Designing a minibinder for an HPt domain-containing protein from Pezizomycotina

Target sequence: MDDDEEEREFSKSIVFGFFEQAEQTFEEMKEALDKSDLAALASLGHFLKGSSATLGLTKVKDSCERIQHFGQKKDESGTVDEPDAAVCLKRIRETLKEVKEQYQEVEGVLRKFYA

Starting binder: SKEELLEILYGMLEYLEEMFEETDDEEIRYYLTLAIEAAEKAIDGIEENGNEDGVESAFYARYKANKFIRRKRQ

Folding the sequences together gives this model.
């Protein structure tokens, strides 16, 4: 078997697996927002932050970290309390829009690269 | 765009270098070094020649390093 072909197929499967996971996570975040579930949003943000970081998707990682912090009732830095849940939810809605845009840019680049 | 691929590769490099500094396991450091070198080669190829072929190798080397690290943790 050709090692270069195996390498391409493996790396492609890793990247495309992340796309499926990210899209599922975005849908779960939308559902959690509809339920005002800050704890779920923090967990989902933390989860996608980790997988984004390992692939080098720094903008997506940073936005997911902000979602995690807002879900923990913190400010964007994670160091100052934000006790108003409505403010936290509003910031998560804004950040989710932002991370979807960042994700779509990276998805386009990588799909074109692997086309 | 090549700028977006470079941004990804620099993010990957930052992650790999952080992992390298966080371990004292020589075998883990070896695999991280291979992934770091692959990422650096991919960056150089794009910046100097517009050659994106190294990106696949960078993702694969990073995957191998992570797989090895997870195996060692068991």
């Amino acid at each position: 078997m050709d090692d270069d072909e195996e390498e391409r197929e493996f790396s492609k499967s890793i990247v495309f697996g992340f796309f499926e996971q990210a899209e599922q996570t975005f849908e779960e975040m939308k559902e959690a927002l509809d339920k005002s579930d800050l704890a779920a949003l923090a967990s989902l943000g933390h989860f996608l932050k980790g997988s984004s970081a390992t692939l080098g998707l720094t903008k997506v990682k940073d936005s997911c970290e902000r979602i995690q912090h807002f879900g923990q009732k913190k400010d964007e830095s994670g160091t100052v309390d934000e006790p108003d849940a409505a403010v936290c939810l509003k910031r998560i809605r804004e950040t989710l829009k932002e991370v979807k845009e960042q994700y779509q840019e990276v998805e386009g680049v990588l799909r074109k690269f692997y086309a | 765009s090549k700028e977006e691929l470079l941004e990804i590769l620099y993010g990957m490099l930052e992650y790999l270098e952080e992992m390298f500094e966080e371990t004292d396991d020589e075998e883990i450091r070896y695999y991280l070094t291979l992934a770091i070198e692959a990422a650096e080669k991919a960056i150089d190829g794009i910046e100097e020649n517009g050659n994106e072929d190294g990106v696949e190798s960078a993702f694969y080397a990073r995957y191998k390093a992570n797989k090895f690290i997870r195996r060692k943790r068991q």

All structures and changes in binding described here are computed predictions, not measurements.

Step 1. Problem: What does N66A do in helix 3 of the starting binder? Solution: Predicted binding stays about the same. Neither the Asn66 nor the Ala66 version has a reliable placement on the target, so there are no contacts to compare. The starting design remains the current lead.

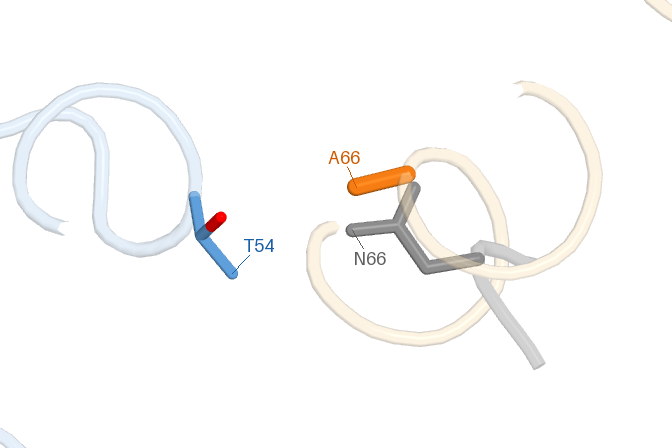
N66A is shown near target Thr54, with the old side chain in gray, the new one in orange and the target's residues in blue. The close-ups each come from a single predicted structure, whose polar contacts are dashed; only those that persist from model to model count as bonds in the text.

Step 2. Problem: How does the binder respond to Y63I, also in helix 3? Solution: This mutation is predicted to diminish binding and is dropped. A branched aliphatic side chain replaces an aromatic ring, but with both versions docked uncertainly, contacts cannot explain the loss.

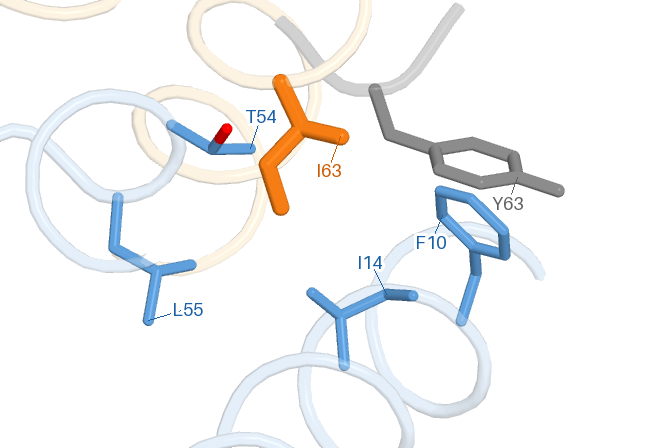
Y63I is shown with target Phe10, Ile14, Thr54 and Leu55.

Step 3. Problem: What follows from F59L in helix 3? Solution: Predicted binding diminishes, so the binder keeps Phe59. Leucine is still hydrophobic, though smaller and without a ring. Size or shape may matter, but neither version gives a trustworthy complex in which to check.

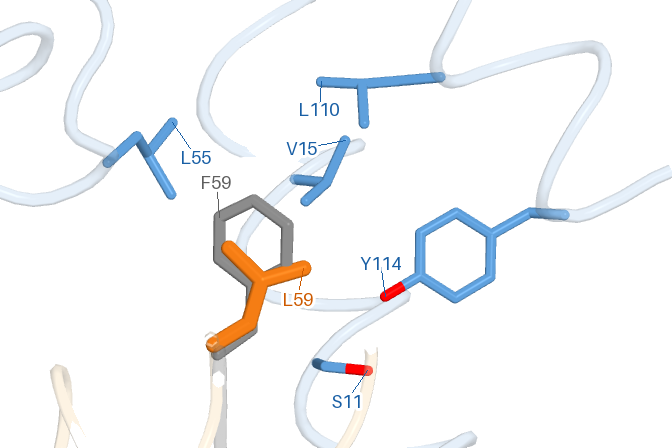
F59L is shown with target Ser11, Val15, Leu55, Leu110 and Tyr114.

Step 4. Problem: What happens with E4T, near the start of helix 1? Solution: E4T is predicted to boost binding and becomes the current lead. With Glu4 the binder had no settled position. Now Thr4 hydrogen-bonds to target Glu105 and rests against target Val106 and Val109. Threonine's hydroxyl and methyl probably suit this mixed acidic and hydrophobic patch, where glutamate could be repelled.

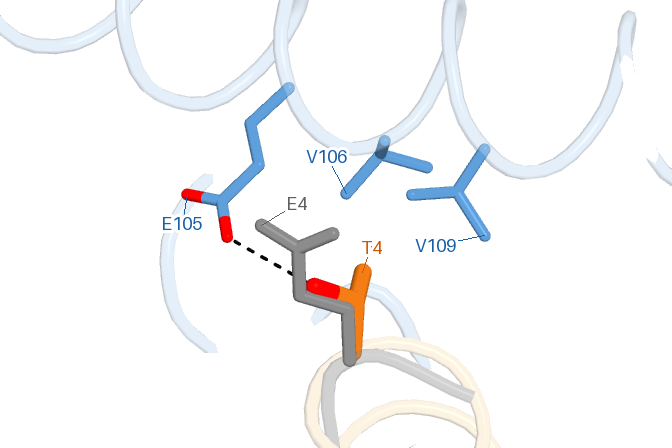
E4T is shown with target Glu105, Val106 and Val109.

Step 5. Problem: What is the effect of E56P in helix 3? Solution: It is predicted to diminish binding sharply and is discarded. Binder Glu56 forms a salt bridge with target Arg8 and lies against that residue, Phe113 and Tyr114. With Pro56, the model cannot place the binder reliably. Proline removes the charge and may also distort the helix, and this step cannot separate the two effects.

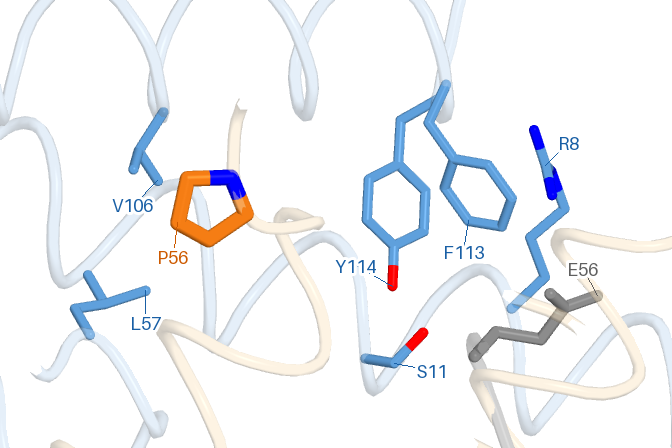
E56P is shown, laid onto the earlier design's pose, with target Arg8, Ser11, Phe113 and Tyr114.

Step 6. Problem: How does Y60R fare in helix 3? Solution: The prediction is diminished binding, and Tyr60 stays. The binder's tyrosine leans on target Glu7 and Phe10, whereas the Arg60 version docks uncertainly. Although arginine could in principle pair with Glu7, a long, charged side chain may be a poor partner for Phe10.

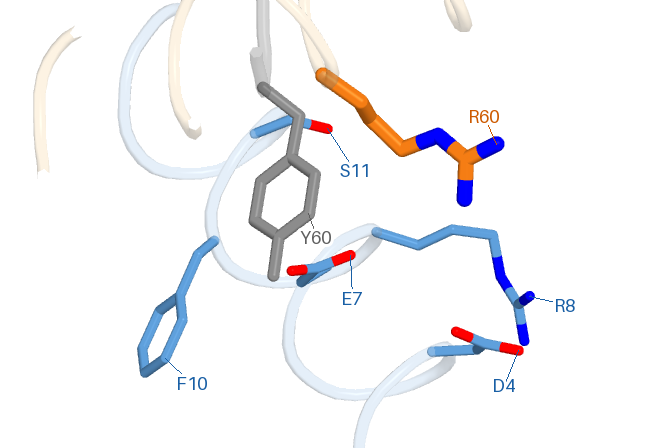
Y60R is shown with target Glu7, Arg8, Phe10 and Ser11.

Step 7. Problem: What does T4N do in helix 1? Solution: T4N is predicted to diminish binding, so the current lead keeps Thr4. The threonine bonds to target Glu105 and touches Val106 and Val109, while asparagine leaves the complex poorly defined. Asparagine can also form hydrogen bonds, which suggests that threonine's methyl group and compact shape matter beside the valines.

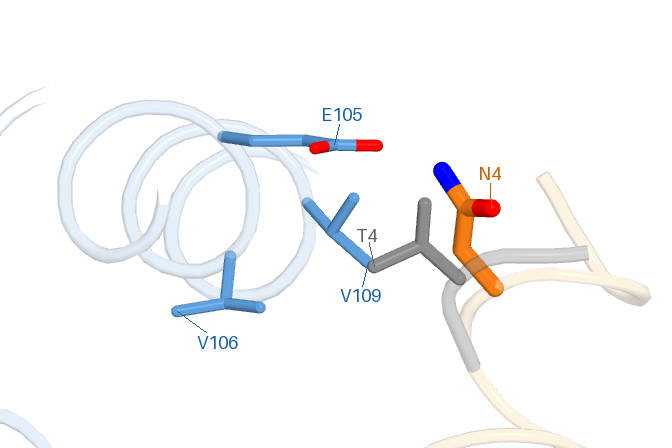
T4N is shown with target Glu105, Val106 and Val109.

Step 8. Problem: What comes of M12R in helix 1? Solution: Binding is predicted to diminish, and the mutation is set aside. Binder Met12 only grazes target Leu55 and Gly56, yet Arg12 leaves no dependable docking. Such light contact explains little, though a charge may be hard to accommodate between the two proteins.

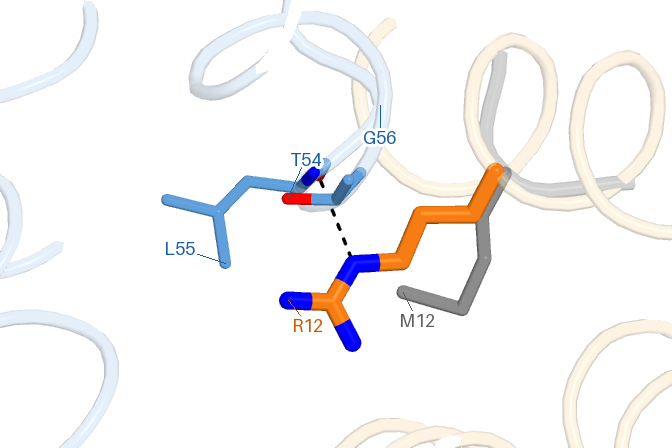
M12R is shown with target Thr54, Leu55 and Gly56.

Step 9. Problem: How does Y63I fare in helix 3 now that the binder carries Thr4? Solution: Again it is predicted to diminish binding and is dropped. In the current lead, Tyr63 sits against target Phe10 and Ile14, while the Ile63 version has no clear placement. A flat ring may fit this surface better than a branched side chain.

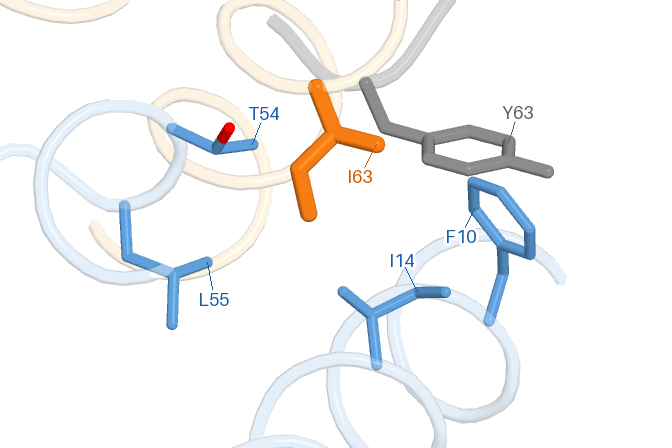
Y63I is shown with target Phe10, Ile14, Thr54 and Leu55.

Step 10. Problem: What happens with Y60I in helix 3? Solution: A large boost in binding is predicted, and E4T/Y60I becomes the current lead. Binder Ile60 keeps tyrosine's contacts with target Glu7 and Phe10 and adds Ser11. A compact hydrophobic side chain may let the helix sit closer than tyrosine or arginine allows. The gain comes even though binder Glu56 now lies near the like charge of target Glu7.

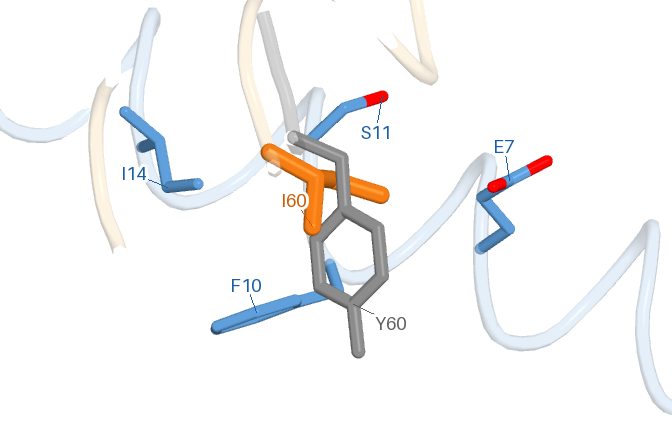
Y60I is shown with target Glu7, Phe10, Ser11 and Ile14.

Step 11. Problem: What is the effect of Y63H in helix 3? Solution: Y63H is predicted to boost binding, making E4T/Y60I/Y63H the current lead. Binder His63 touches target Phe10 and Ile14 just as tyrosine did, so the contacts do not explain the gain. Taken with the isoleucine results, it suggests that this site favors a flat ring, preferably a small one.

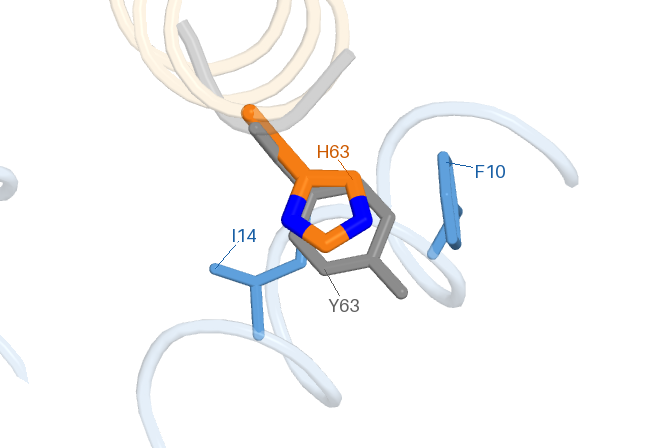
Y63H is shown with target Phe10 and Ile14.

Step 12. Problem: How does the binder respond to K64R in helix 3? Solution: Predicted binding diminishes greatly, so Lys64 stays. Both side chains are positive, and neither makes lasting contact with the target. The contacts leave this loss unexplained.

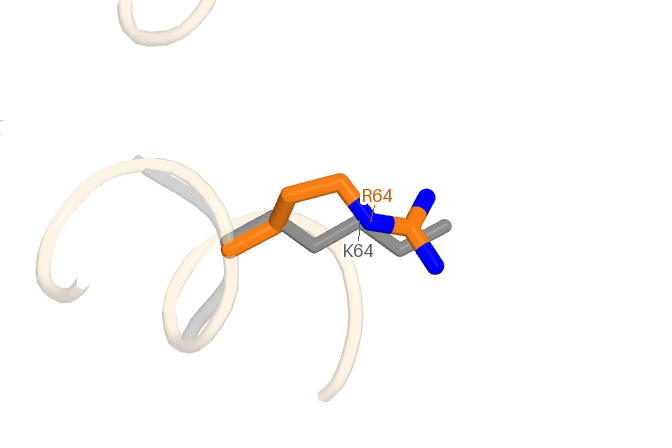
K64R is shown, with no target residue close enough to be drawn.

Step 13. Problem: What does I8T do in helix 1? Solution: It is predicted to diminish binding severely and is discarded. Binder Ile8 nestles against target Leu57 and Leu110, and with Thr8 the docking becomes uncertain. Threonine is similarly branched but smaller and polar, so it probably covers these leucines poorly.

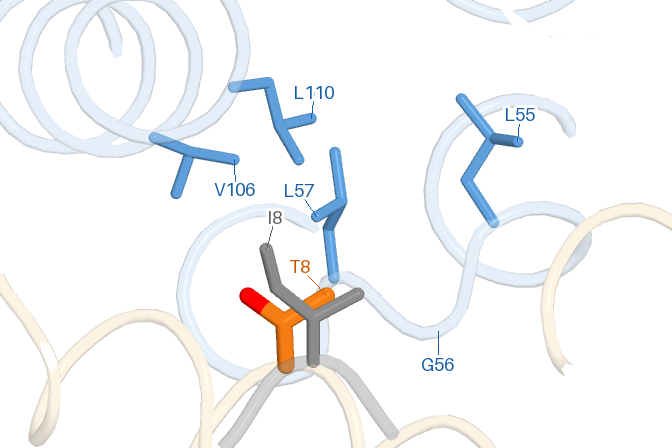
I8T is shown with target Leu55, Gly56, Leu57, Val106 and Leu110.

Step 14. Problem: What follows from L5K in helix 1? Solution: The prediction is sharply diminished binding, and the current lead is unchanged. Binder Leu5 rests on target Val109, whereas the Lys5 version finds no reliable position. Lysine likely spoils a hydrophobic contact by bringing a charge to it.

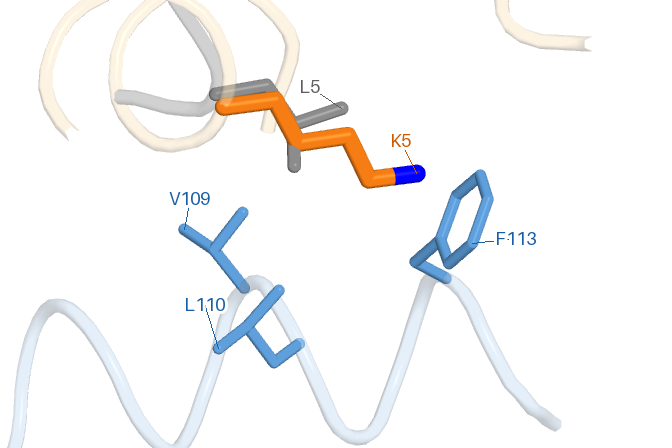
L5K is shown, laid onto the earlier design's pose, with target Val109, Leu110 and Phe113.

Step 15. Problem: How does G11K fare in helix 1? Solution: G11K is predicted to diminish binding by a wide margin, so Gly11 stays. The binder's glycine just brushes target Gly56 and Thr58, and lysine leaves the complex ill defined. The helix may pass too close to the target here to allow a long side chain.

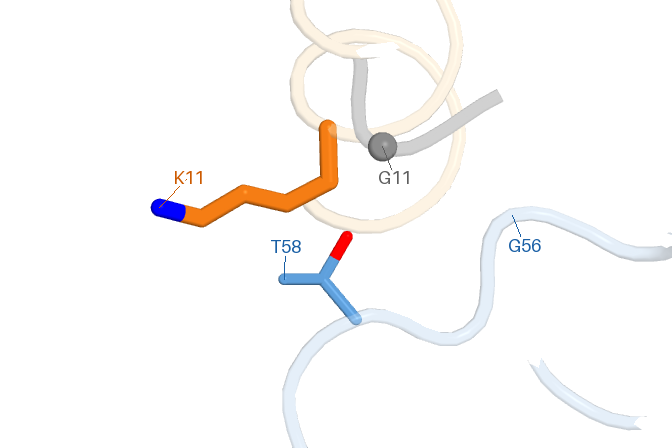
G11K is shown with target Gly56 and Thr58.

Step 16. Problem: What comes of R62V in helix 3? Solution: Binding is predicted to get a boost, and E4T/Y60I/R62V/Y63H becomes the current lead. Binder Arg62 hydrogen-bonded to the backbone and side chain of target Thr54 and lay against Thr54 and Leu55. Val62 keeps only the packing against Thr54. Fewer contacts do not explain a gain, but confining a long, charged side chain may have cost more than its hydrogen bonds returned.

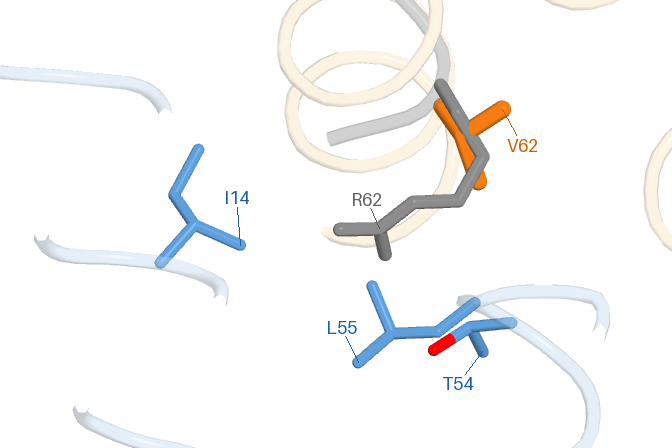
R62V is shown with target Ile14, Thr54 and Leu55.

Step 17. Problem: What happens with V62T in helix 3? Solution: Predicted binding is essentially unchanged, and the current lead keeps Val62. Valine sits against target Thr54, which the binder's Thr62 only skims. The two side chains have similar shapes, so being short and uncharged may matter more here than being hydrophobic.

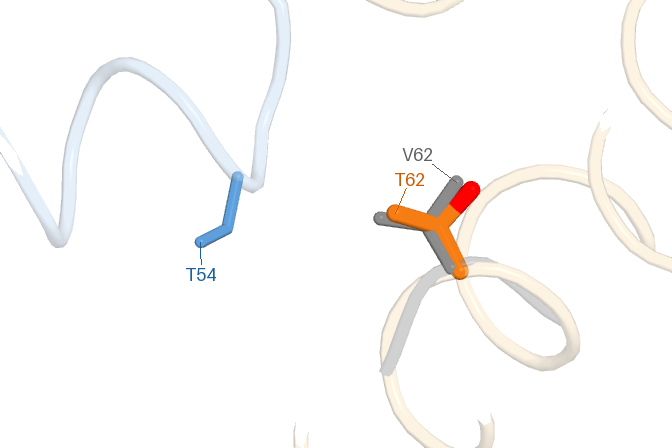
V62T is shown with target Thr54.

Step 18. Problem: What is the effect of L16A in helix 1? Solution: It is predicted to leave binding about level and is not carried forward. Neither Leu16 nor Ala16 of the binder stays in touch with the target. Elsewhere, binder Glu56 loses its contact with target Ser11, apparently at little cost.

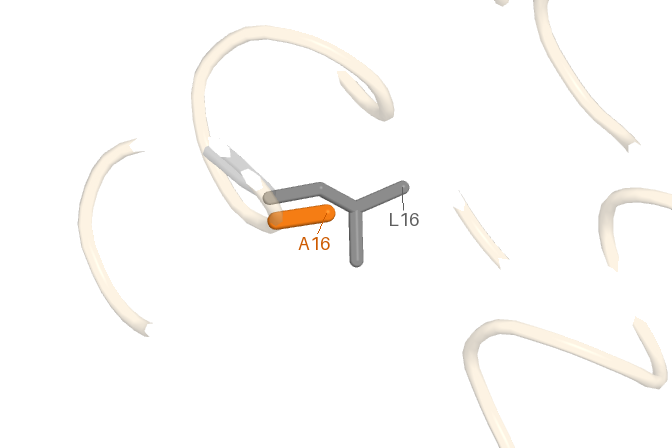
L16A is shown, with no target residue close enough to be drawn.

Step 19. Problem: What does E17Q do in helix 1? Solution: Little change in binding is predicted, so Glu17 stays. Neither the acid nor its neutral amide engages the target steadily, which probably explains why removing this charge matters so little.

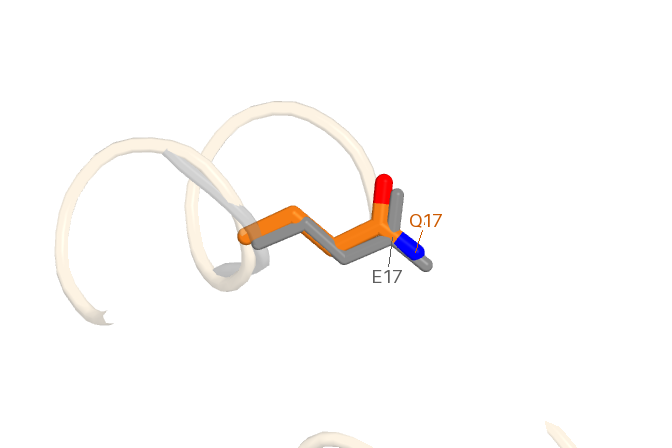
E17Q is shown, with no target residue close enough to be drawn.

The best design overall is E4T/Y60I/R62V/Y63H. It is predicted to bind far better than the starting binder, and its modelled interface is well defined.

Final binder: SKETLLEILYGMLEYLEEMFEETDDEEIRYYLTLAIEAAEKAIDGIEENGNEDGVESAFIAVHKANKFIRRKRQ

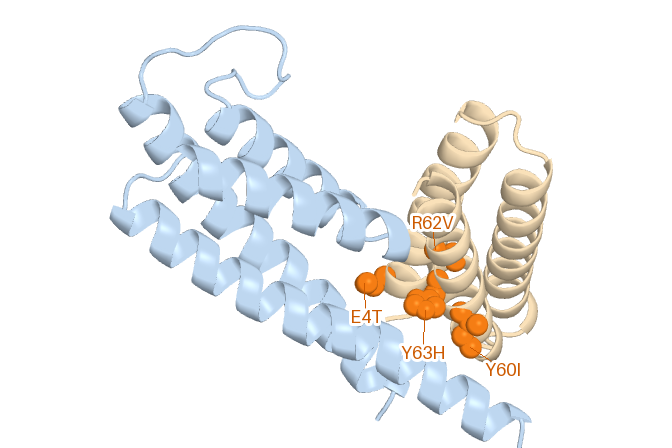
The final complex is shown with the target in pale blue, the binder in pale orange and the side chains that differ from the start as orange spheres.

What does this target want from a binder? The predictions favor largely nonpolar contacts from helices 1 and 3. In helix 1, they favor hydrophobic side chains at binder positions 5 and 8: Leu5 meets target Val109, and Ile8 meets target Gly56, Leu57, Val106 and Leu110. Position 4 does best with threonine, which in the final model touches Val109 but no longer bonds to Glu105. Position 11 appears to need glycine's small size.

In helix 3, the predictions favor the binder's Glu56 for a salt bridge with target Arg8, and its aromatic Phe59 against target Val15, Leu55 and Leu110. They also favor a compact hydrophobic residue at position 60 beside target Phe10, a short uncharged one at 62 beside target Thr54, and a small ring at 63, which in the final model touches only target Ile14.

Other contacts in that model are little tested or untested. Binder Tyr15 and Asn66 meet target Thr54, binder Glu52 and Val55 meet target Phe113, and binder Ser57 hydrogen-bonds to target Glu7.

The predictions argue against lysine at binder positions 5 and 11, arginine at 12, 60, 62 and 64, threonine at 8, proline at 56, leucine at 59 and isoleucine at 63. Positions 16 and 17 tolerate the mutations tried, but position 64 shows that a residue without steady target contact can still matter.